The binder covers a stretch of strands and loops, together with one side of a helix, on a DUF192 domain-containing protein from Acidobacteriota. This surface mixes charged side chains, mostly arginine and lysine, with leucines and aromatic rings. The binder is an antibody Fv, whose residues are marked VH or VL and numbered sequentially along each chain.

Target sequence: MKVSVRNQTRNAVLGDAVEVADTSEKRRVGLLKHVRLEPGSGLWITPCESVHTFFMKFPIDLVYIDKKRKVRKVRNAVPAWRLSACLTAHSILELPAGTAKKTGTQAGDELLIETLS

Starting binder: VH: EVQLLESGGGLVQPGGSLRLSCAASGFTFSSYDMSWVRQAPGKGLEWVSSIDDKLLDTYYADSVKGRFTISRDNSKNTLYLQMNSLRAEDTAVYYCARADLPDIDGDNDGLVWGQGTTVTVSS VL: QAVLTQPASLSASPGASASLTCTLRSGIDVGFKIIYWYQQKPGSPPQYLLRYFPVPTKQQGSGVPSRFSGSKDASANAGILLISGLQSEDEADYYCMIIHDKQYVFGGGTKLTVL

A model of the two together, with the target as the first chain:
Amino acid sequence: MKVSVRNQTRNAVLGDAVEVADTSEKRRVGLLKHVRLEPGSGLWITPCESVHTFFMKFPIDLVYIDKKRKVRKVRNAVPAWRLSACLTAHSILELPAGTAKKTGTQAGDELLIETLS
Amino acid sequence: EVQLLESGGGLVQPGGSLRLSCAASGFTFSSYDMSWVRQAPGKGLEWVSSIDDKLLDTYYADSVKGRFTISRDNSKNTLYLQMNSLRAEDTAVYYCARADLPDIDGDNDGLVWGQGTTVTVSS
Amino acid sequence: QAVLTQPASLSASPGASASLTCTLRSGIDVGFKIIYWYQQKPGSPPQYLLRYFPVPTKQQGSGVPSRFSGSKDASANAGILLISGLQSEDEADYYCMIIHDKQYVFGGGTKLTVL
């Protein structure tokens, strides 16, 4: 299943082909089989408050959001071999490194996530 | 060096109030979520409350909701816990704890703890 | 039901290994939780030891000896703190912690005695 993710506060698109990881198996796999993320792609992991980047081939942006889709925390260009968590998060967006900076996405912003086909 | 120095503990009667303070130094205070964790005599650790660094939203354990208020003053590098309607079961050492690393490195270490301040609620 | 369960006590001899378990409540999958471990000696605040998430890797806190390591037992839904080459200074209380439902949740603690 894919979704589009829009930052309503900044009137900007974070991704238009973001995959959803909403099962235990999908959440375990994450991005480990990827060699890169194309612009507009990403992974929305839900529910989730913690991720790792061990064995990753590329850096990613981490955007933590709550149940109301408000951004709680942004971690830019997280390299491989890190752990990251956010106490107040319900889910995590993993996006191409630089996406949050290019869109000005920061804590407090409100996101719109819509299902695509 | 990171330092967290709690104060404001003491002896209080049930139904009373206390305000705890935690003076922080050695790091950029406004970049970290902060928490209070308590430990009753001879017992384990219990999370009490947290406040985030950016939105200043507050979170509480069910046992203290409506009675305790966490706050921070980033200009003074100080964390607070206002404790009202105190009960005997609130008797504990109260620790100030720094959570989460800054955004840049994306790494998440465990809590960094202060020395604690003792609150005794006794009639 | 307790979110995290730890045995109240554990004893082991100097030079031996101790395996401290932290079992998560049914419905919380250990595979998706970072397990944090803290050591507390009498009269002192807790100190961060290490955290553990995916099986092949872990991260130590500053100054933590390499004989401390973390892992998970998926079949038991548990985090594990392994202390090898036990020394008398390892005698302490050990707490696990997770982030769950917007809270820091601690286990009840295990008192490790080194005989």

All structures and binding effects described here are computed, not measured. Each round is compared with the parent sequence, meaning the best design so far.

## Round 1: VH Y59H and VL D29I

The predicted affinity class for VH Y59H with VL D29I is severely compromised. In the parent sequence, VH Tyr59 of CDR-H2 hydrogen-bonds to target Arg72 and rests against target Thr88, while VL Asp29 of CDR-L1 forms a salt bridge with target Arg28.

The variant has no reliably modelled position on the target, so its contacts are unknown. Histidine has a shorter reach than tyrosine, and isoleucine cannot pair with a charge, so either swap could contribute. Neither is kept.

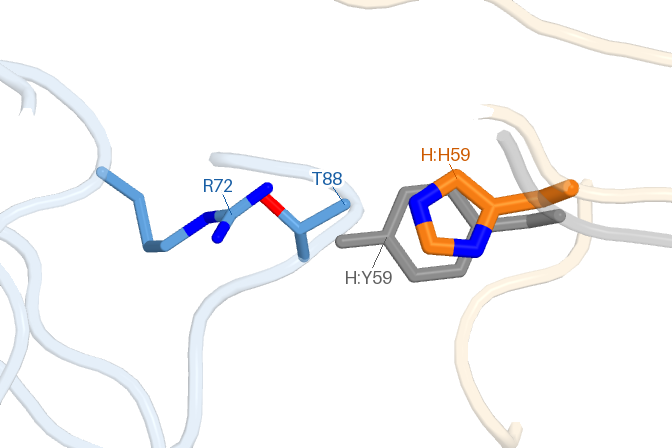
VH Y59H beside target Arg72 and Thr88, with the old side chain in gray, the new one in orange and target residues in blue. Only one of the repeated predictions is pictured each time, with dashes for its possible hydrogen bonds; the text counts only contacts that most of the models share.

## Round 2: VH K54V

The thing to know about VH K54V is that it greatly weakens the predicted interaction with the target. VH Lys54, in CDR-H2, has no persistent target contact, yet with valine the complex can no longer be modelled with confidence. The contacts do not explain this, although a β-branched residue might disturb the loop's shape. Lysine stays.

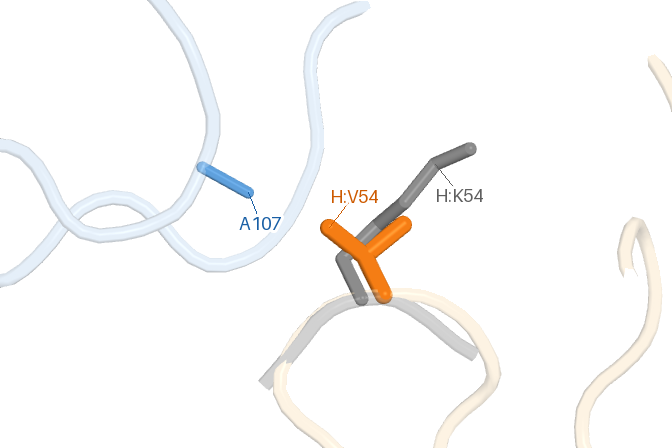
VH K54V, shown with target Ala107.

## Round 3: VH P102D and VH D103E

Under VH P102D and VH D103E, the computed affinity moves sharply upward. In CDR-H3, VH Pro102 only grazes target Arg75, whereas aspartate forms salt bridges with target Lys73 and Arg75 and a hydrogen bond to target Ser84. VH Asp103 lightly touches target Val74, Arg75 and Asn76, and its glutamate replacement has no settled partner in this model.

Elsewhere, VH Leu101 gains contact with target Ala85, and VL Val55 with target Phe54, while VH Asp33 and VH Asp53 lose their salt bridges to target Lys73. A carboxylate beside the basic pair plausibly drives the gain, though this round does not separate the swaps. Both enter the parent sequence.

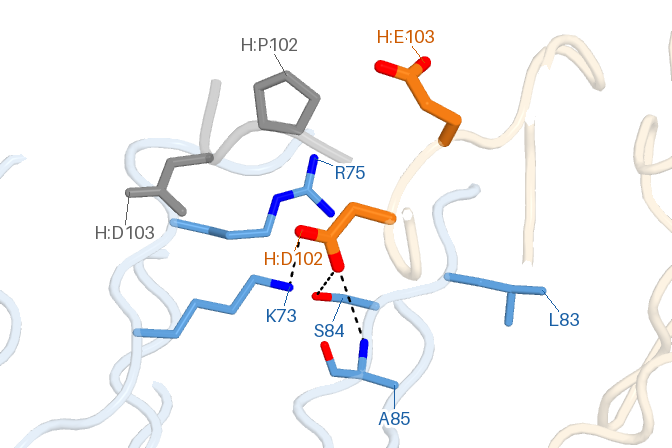
VH P102D and VH D103E near target Lys73, Arg75 and Ser84, with the old binder laid onto the new pose.

## Round 4: VH I104D and VL P54V

The reading on VH I104D with VL P54V is probably a large gain in modelled affinity. VH Ile104 of CDR-H3 brushes target Arg82, and the aspartate makes no stable contact here. In CDR-L2, VL Val54 lies against target His52 and Phe54, just as the proline does.

These contacts leave the gain unexplained. An acid may suit the basic surroundings better than isoleucine, or removing proline may let CDR-L2 settle differently. Both swaps are carried forward.

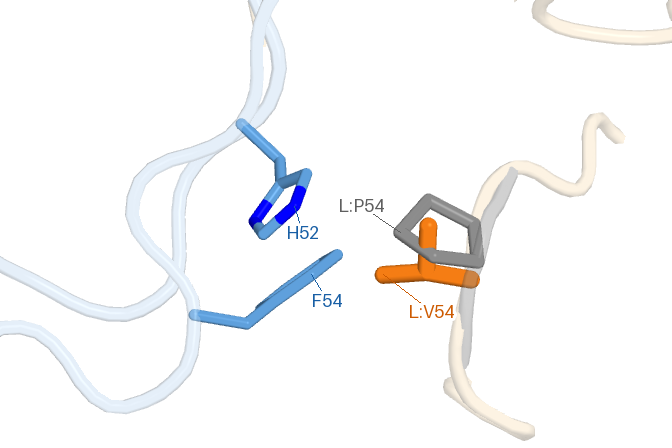
VL P54V beside target His52 and Phe54.

## Round 5: VH D109A

For VH D109A, the predicted affinity class is improved. Neither aspartate nor alanine at this CDR-H3 position holds a contact with the target, so the benefit appears indirect. One possibility is that removing a charge eases repulsion within a very acidic loop. Alanine joins the parent sequence.

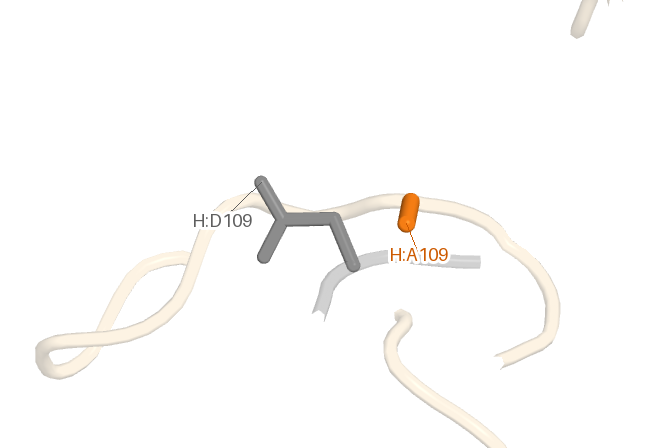
VH D109A, with no target residue close enough to be drawn.

## Round 6: VH Y59I and VL I34L

The point about VH Y59I with VL I34L is that the pair is predicted to weaken the interaction. Isoleucine at VH 59 gives up the hydrogen bond to target Arg72 and the packing against Thr88, touching target Leu87 instead. In CDR-L1, VL Ile34 sits against target Ser50 and Leu83, which leucine hardly reaches.

VH Glu103, which meets target Arg82 in the current parent sequence, also loses that contact. Both new side chains are hydrophobic, but their shapes may fit less well. Neither swap is retained.

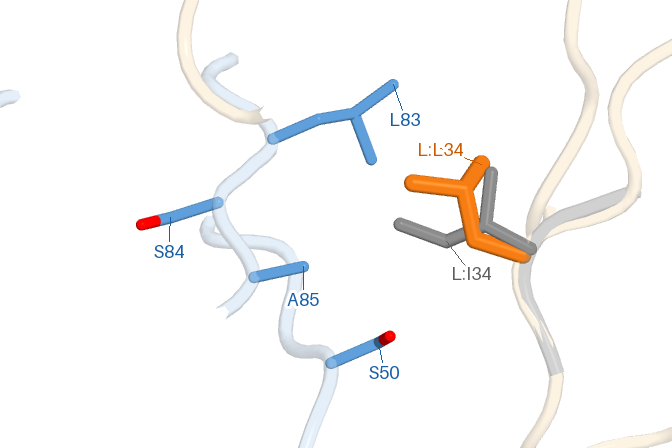
VL I34L near target Ser50, Leu83, Ser84 and Ala85.

## Round 7: VH D102F

Under VH D102F, the expected affinity moves downward. Phenylalanine still lies against target Arg75, but cannot reproduce the aspartate's salt bridges to target Lys73 and Arg75 or its hydrogen bond to Ser84. VH Asp33 and VH Asp53 pair with target Lys73 again, apparently without making up the loss. This single swap suggests that bulk does not replace charge here, and aspartate stays.

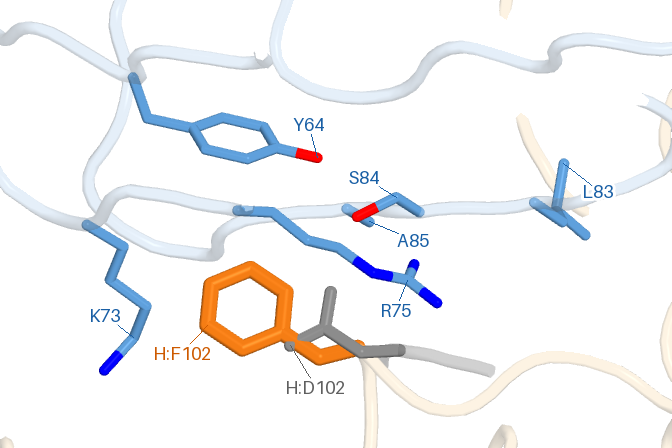
VH D102F among target Tyr64, Lys73, Arg75 and Ser84.

## Round 8: VH D102Q and VL V54M

VH D102Q with VL V54M reads as a probable large loss in predicted affinity. Glutamine hydrogen-bonds to target Arg75 and Ser84 but, being neutral, forms no salt bridge. Target Lys73 returns to VH Asp33 and VH Asp53, and VH Glu103 loses its hold on target Arg82 and Leu83.

VL Met54 keeps the valine's contacts with target His52 and Phe54, and VL Phe53 gains contact with the latter. The lost interactions point toward CDR-H3, although a cost from methionine cannot be excluded. The parent sequence is unchanged.

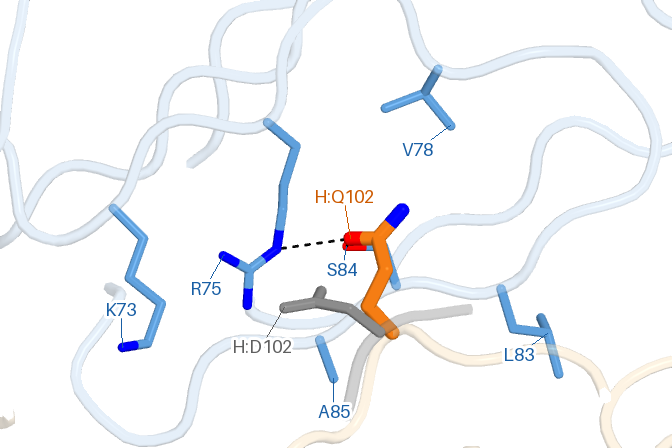
VH D102Q with target Lys73, Arg75, Leu83 and Ser84.

## Round 9: VH N108H and VL F32M

The computed affinity class for VH N108H with VL F32M is essentially unaltered. VH Asn108 of CDR-H3 only skims target Leu83 and Ser84, and histidine finds no lasting contact. VL Phe32 of CDR-L1 covers Ser24, Arg27 and Arg28 on the target helix, and methionine keeps contact with the arginines.

A flexible nonpolar side chain may therefore serve about as well as a ring there. VH Glu103 also loses contact with target Arg82, with no evident net cost. Neither swap is adopted.

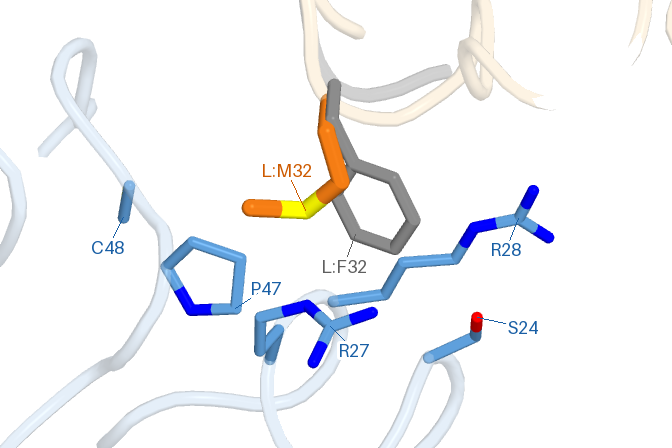
VL F32M beside target Ser24, Arg27 and Arg28.

## Round 10: VH N108D and VL Y104D

What matters about VH N108D with VL Y104D is that the pair greatly weakens the modelled interaction. VL Tyr104 of CDR-L3 packs against target Leu87, which the short, charged aspartate scarcely touches. VH Asp108 has no regular target partner.

VH Glu103 loses its contact with target Arg82 and its hydrogen bond to Leu83, and VL Lys102 leaves target Thr88. New contacts, from VH Leu101 to target Cys86 and from VH Asp105 to target Arg82, do not compensate. Uncovering the leucine is a likely cost, but further charge in CDR-H3 may also matter. Both swaps are dropped.

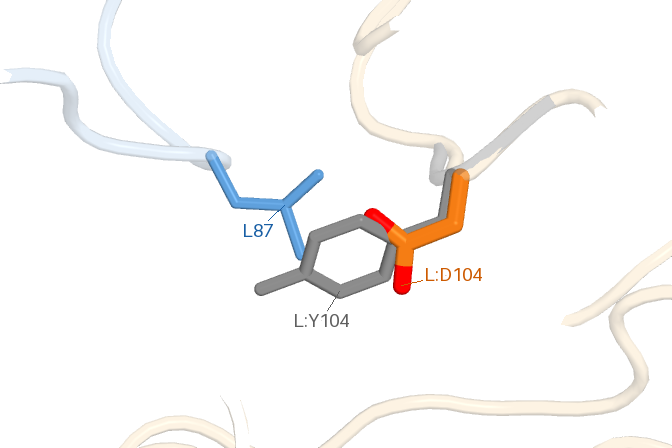
VL Y104D next to target Leu87.

## Round 11: VH E103G and VL K102A

Under VH E103G and VL K102A, the predicted affinity hardly moves. VH Glu103 lies against target Arg82 and Leu83 and hydrogen-bonds to the latter's backbone, and glycine does none of this. In CDR-L3, alanine retains only a trace of the contact between VL Lys102 and target Thr88.

VH Leu101 loses its backbone hydrogen bond to target Ala85 but meets Cys86, while VH Asp104 reaches target Arg82 and VL Gln59 reaches target Leu83. These new contacts may offset the losses. The parent sequence stands.

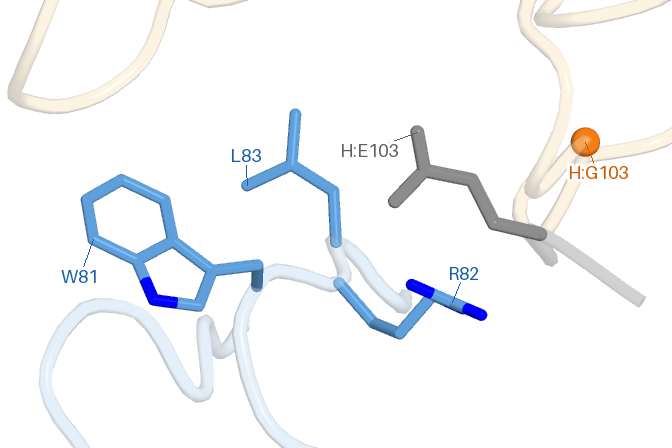
VH E103G near target Trp81, Arg82 and Leu83.

## Round 12: VH D102S

The reading on VH D102S is probably a large loss in computed affinity. Serine hydrogen-bonds to target Arg75 and touches Ser84, but the aspartate's salt bridges disappear. VH Asp33 regains target Lys73, and VH Glu103 loses its packing against target Leu83.

Since this swap comes alone, it suggests that a small polar group is insufficient and that the negative charge matters. The contacts do not show why serine fares worse than phenylalanine. Aspartate is retained.

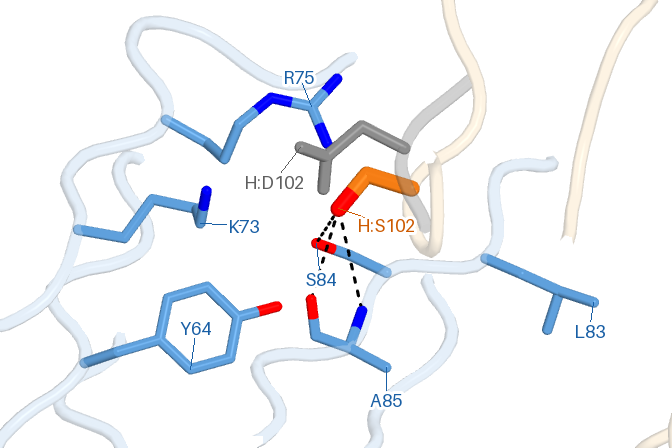
VH D102S among target Tyr64, Lys73, Arg75 and Ser84.

## Round 13: VH Y59F

For VH Y59F, the expected affinity class is about unaltered. Phenylalanine loses the hydrogen bond to target Arg72 but keeps its ring against target Thr88. The hydroxyl thus seems dispensable, perhaps because VH Asp52 and VH Asp57 already engage that arginine. Tyrosine remains in the parent sequence.

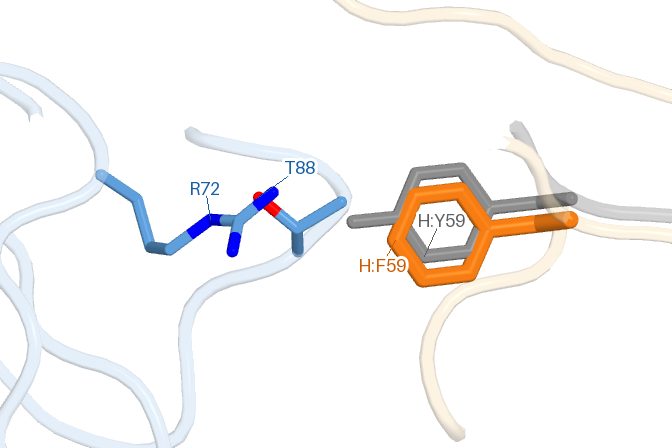
VH Y59F beside target Arg72 and Thr88.

## Round 14: VL I99L

The thing to know about VL I99L is that it leaves the predicted interaction much as it is. Either isomer at this CDR-L3 position rests against target Glu49 and Leu87, although with leucine VH Glu103 stops packing against target Leu83. The site seems to tolerate a change in branching, and isoleucine is kept.

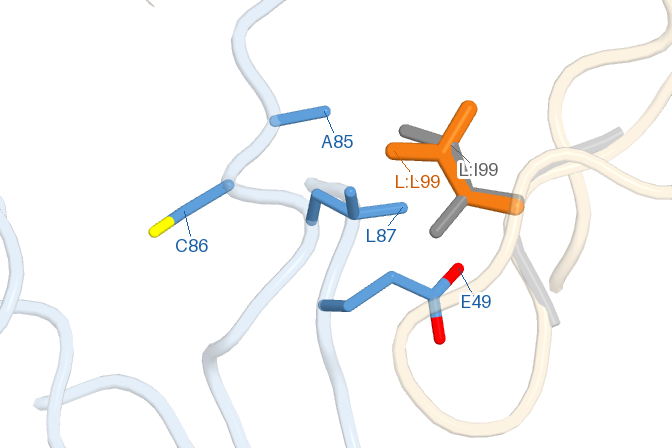
VL I99L with target Glu49, Ala85, Cys86 and Leu87.

## The resulting design

The best design overall is the parent sequence established in round 5, which is predicted to bind far better than the start. It carries VH P102D, D103E, I104D and D109A, together with VL P54V. In its confidently modelled interface, VH Asp104 forms a salt bridge with target Arg75 that is not evident in round 4.

Final binder: VH: EVQLLESGGGLVQPGGSLRLSCAASGFTFSSYDMSWVRQAPGKGLEWVSSIDDKLLDTYYADSVKGRFTISRDNSKNTLYLQMNSLRAEDTAVYYCARADLDEDDGDNAGLVWGQGTTVTVSS VL: QAVLTQPASLSASPGASASLTCTLRSGIDVGFKIIYWYQQKPGSPPQYLLRYFVVPTKQQGSGVPSRFSGSKDASANAGILLISGLQSEDEADYYCMIIHDKQYVFGGGTKLTVL

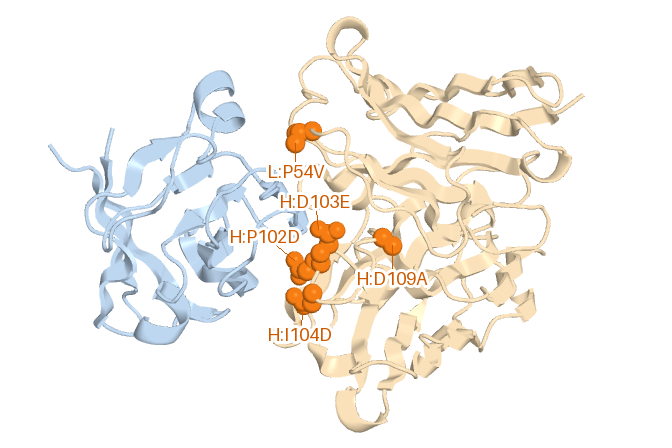
The whole final complex, with the target in pale blue, the binder in pale orange and side chains that differ from the start as orange spheres.

## What this target wants

The predictions favor acidic side chains facing the target's basic strand. The clearest case is aspartate at VH 102, which engages target Lys73, Arg75 and Ser84. VH Asp104 adds to this pairing, and VH Asp52 and VH Asp57, though never varied, meet target Arg72.

Elsewhere the models favor nonpolar or aromatic packing: tyrosine or phenylalanine at VH 59 against target Thr88, VL Tyr104 against target Leu87, VL Ile34 against target Leu83, and VL Val54 against target His52 and Phe54. These VL preferences rest on paired swaps and are less certain. VL 99 accepts isoleucine or leucine, and VL 32 appears to accept methionine as well as phenylalanine.

The predictions argue against neutral residues at VH 102 and, more tentatively, against an acid facing target Leu87. Positions without direct contacts also need care, since lysine is favored over valine at VH 54, and alanine over aspartate at VH 109.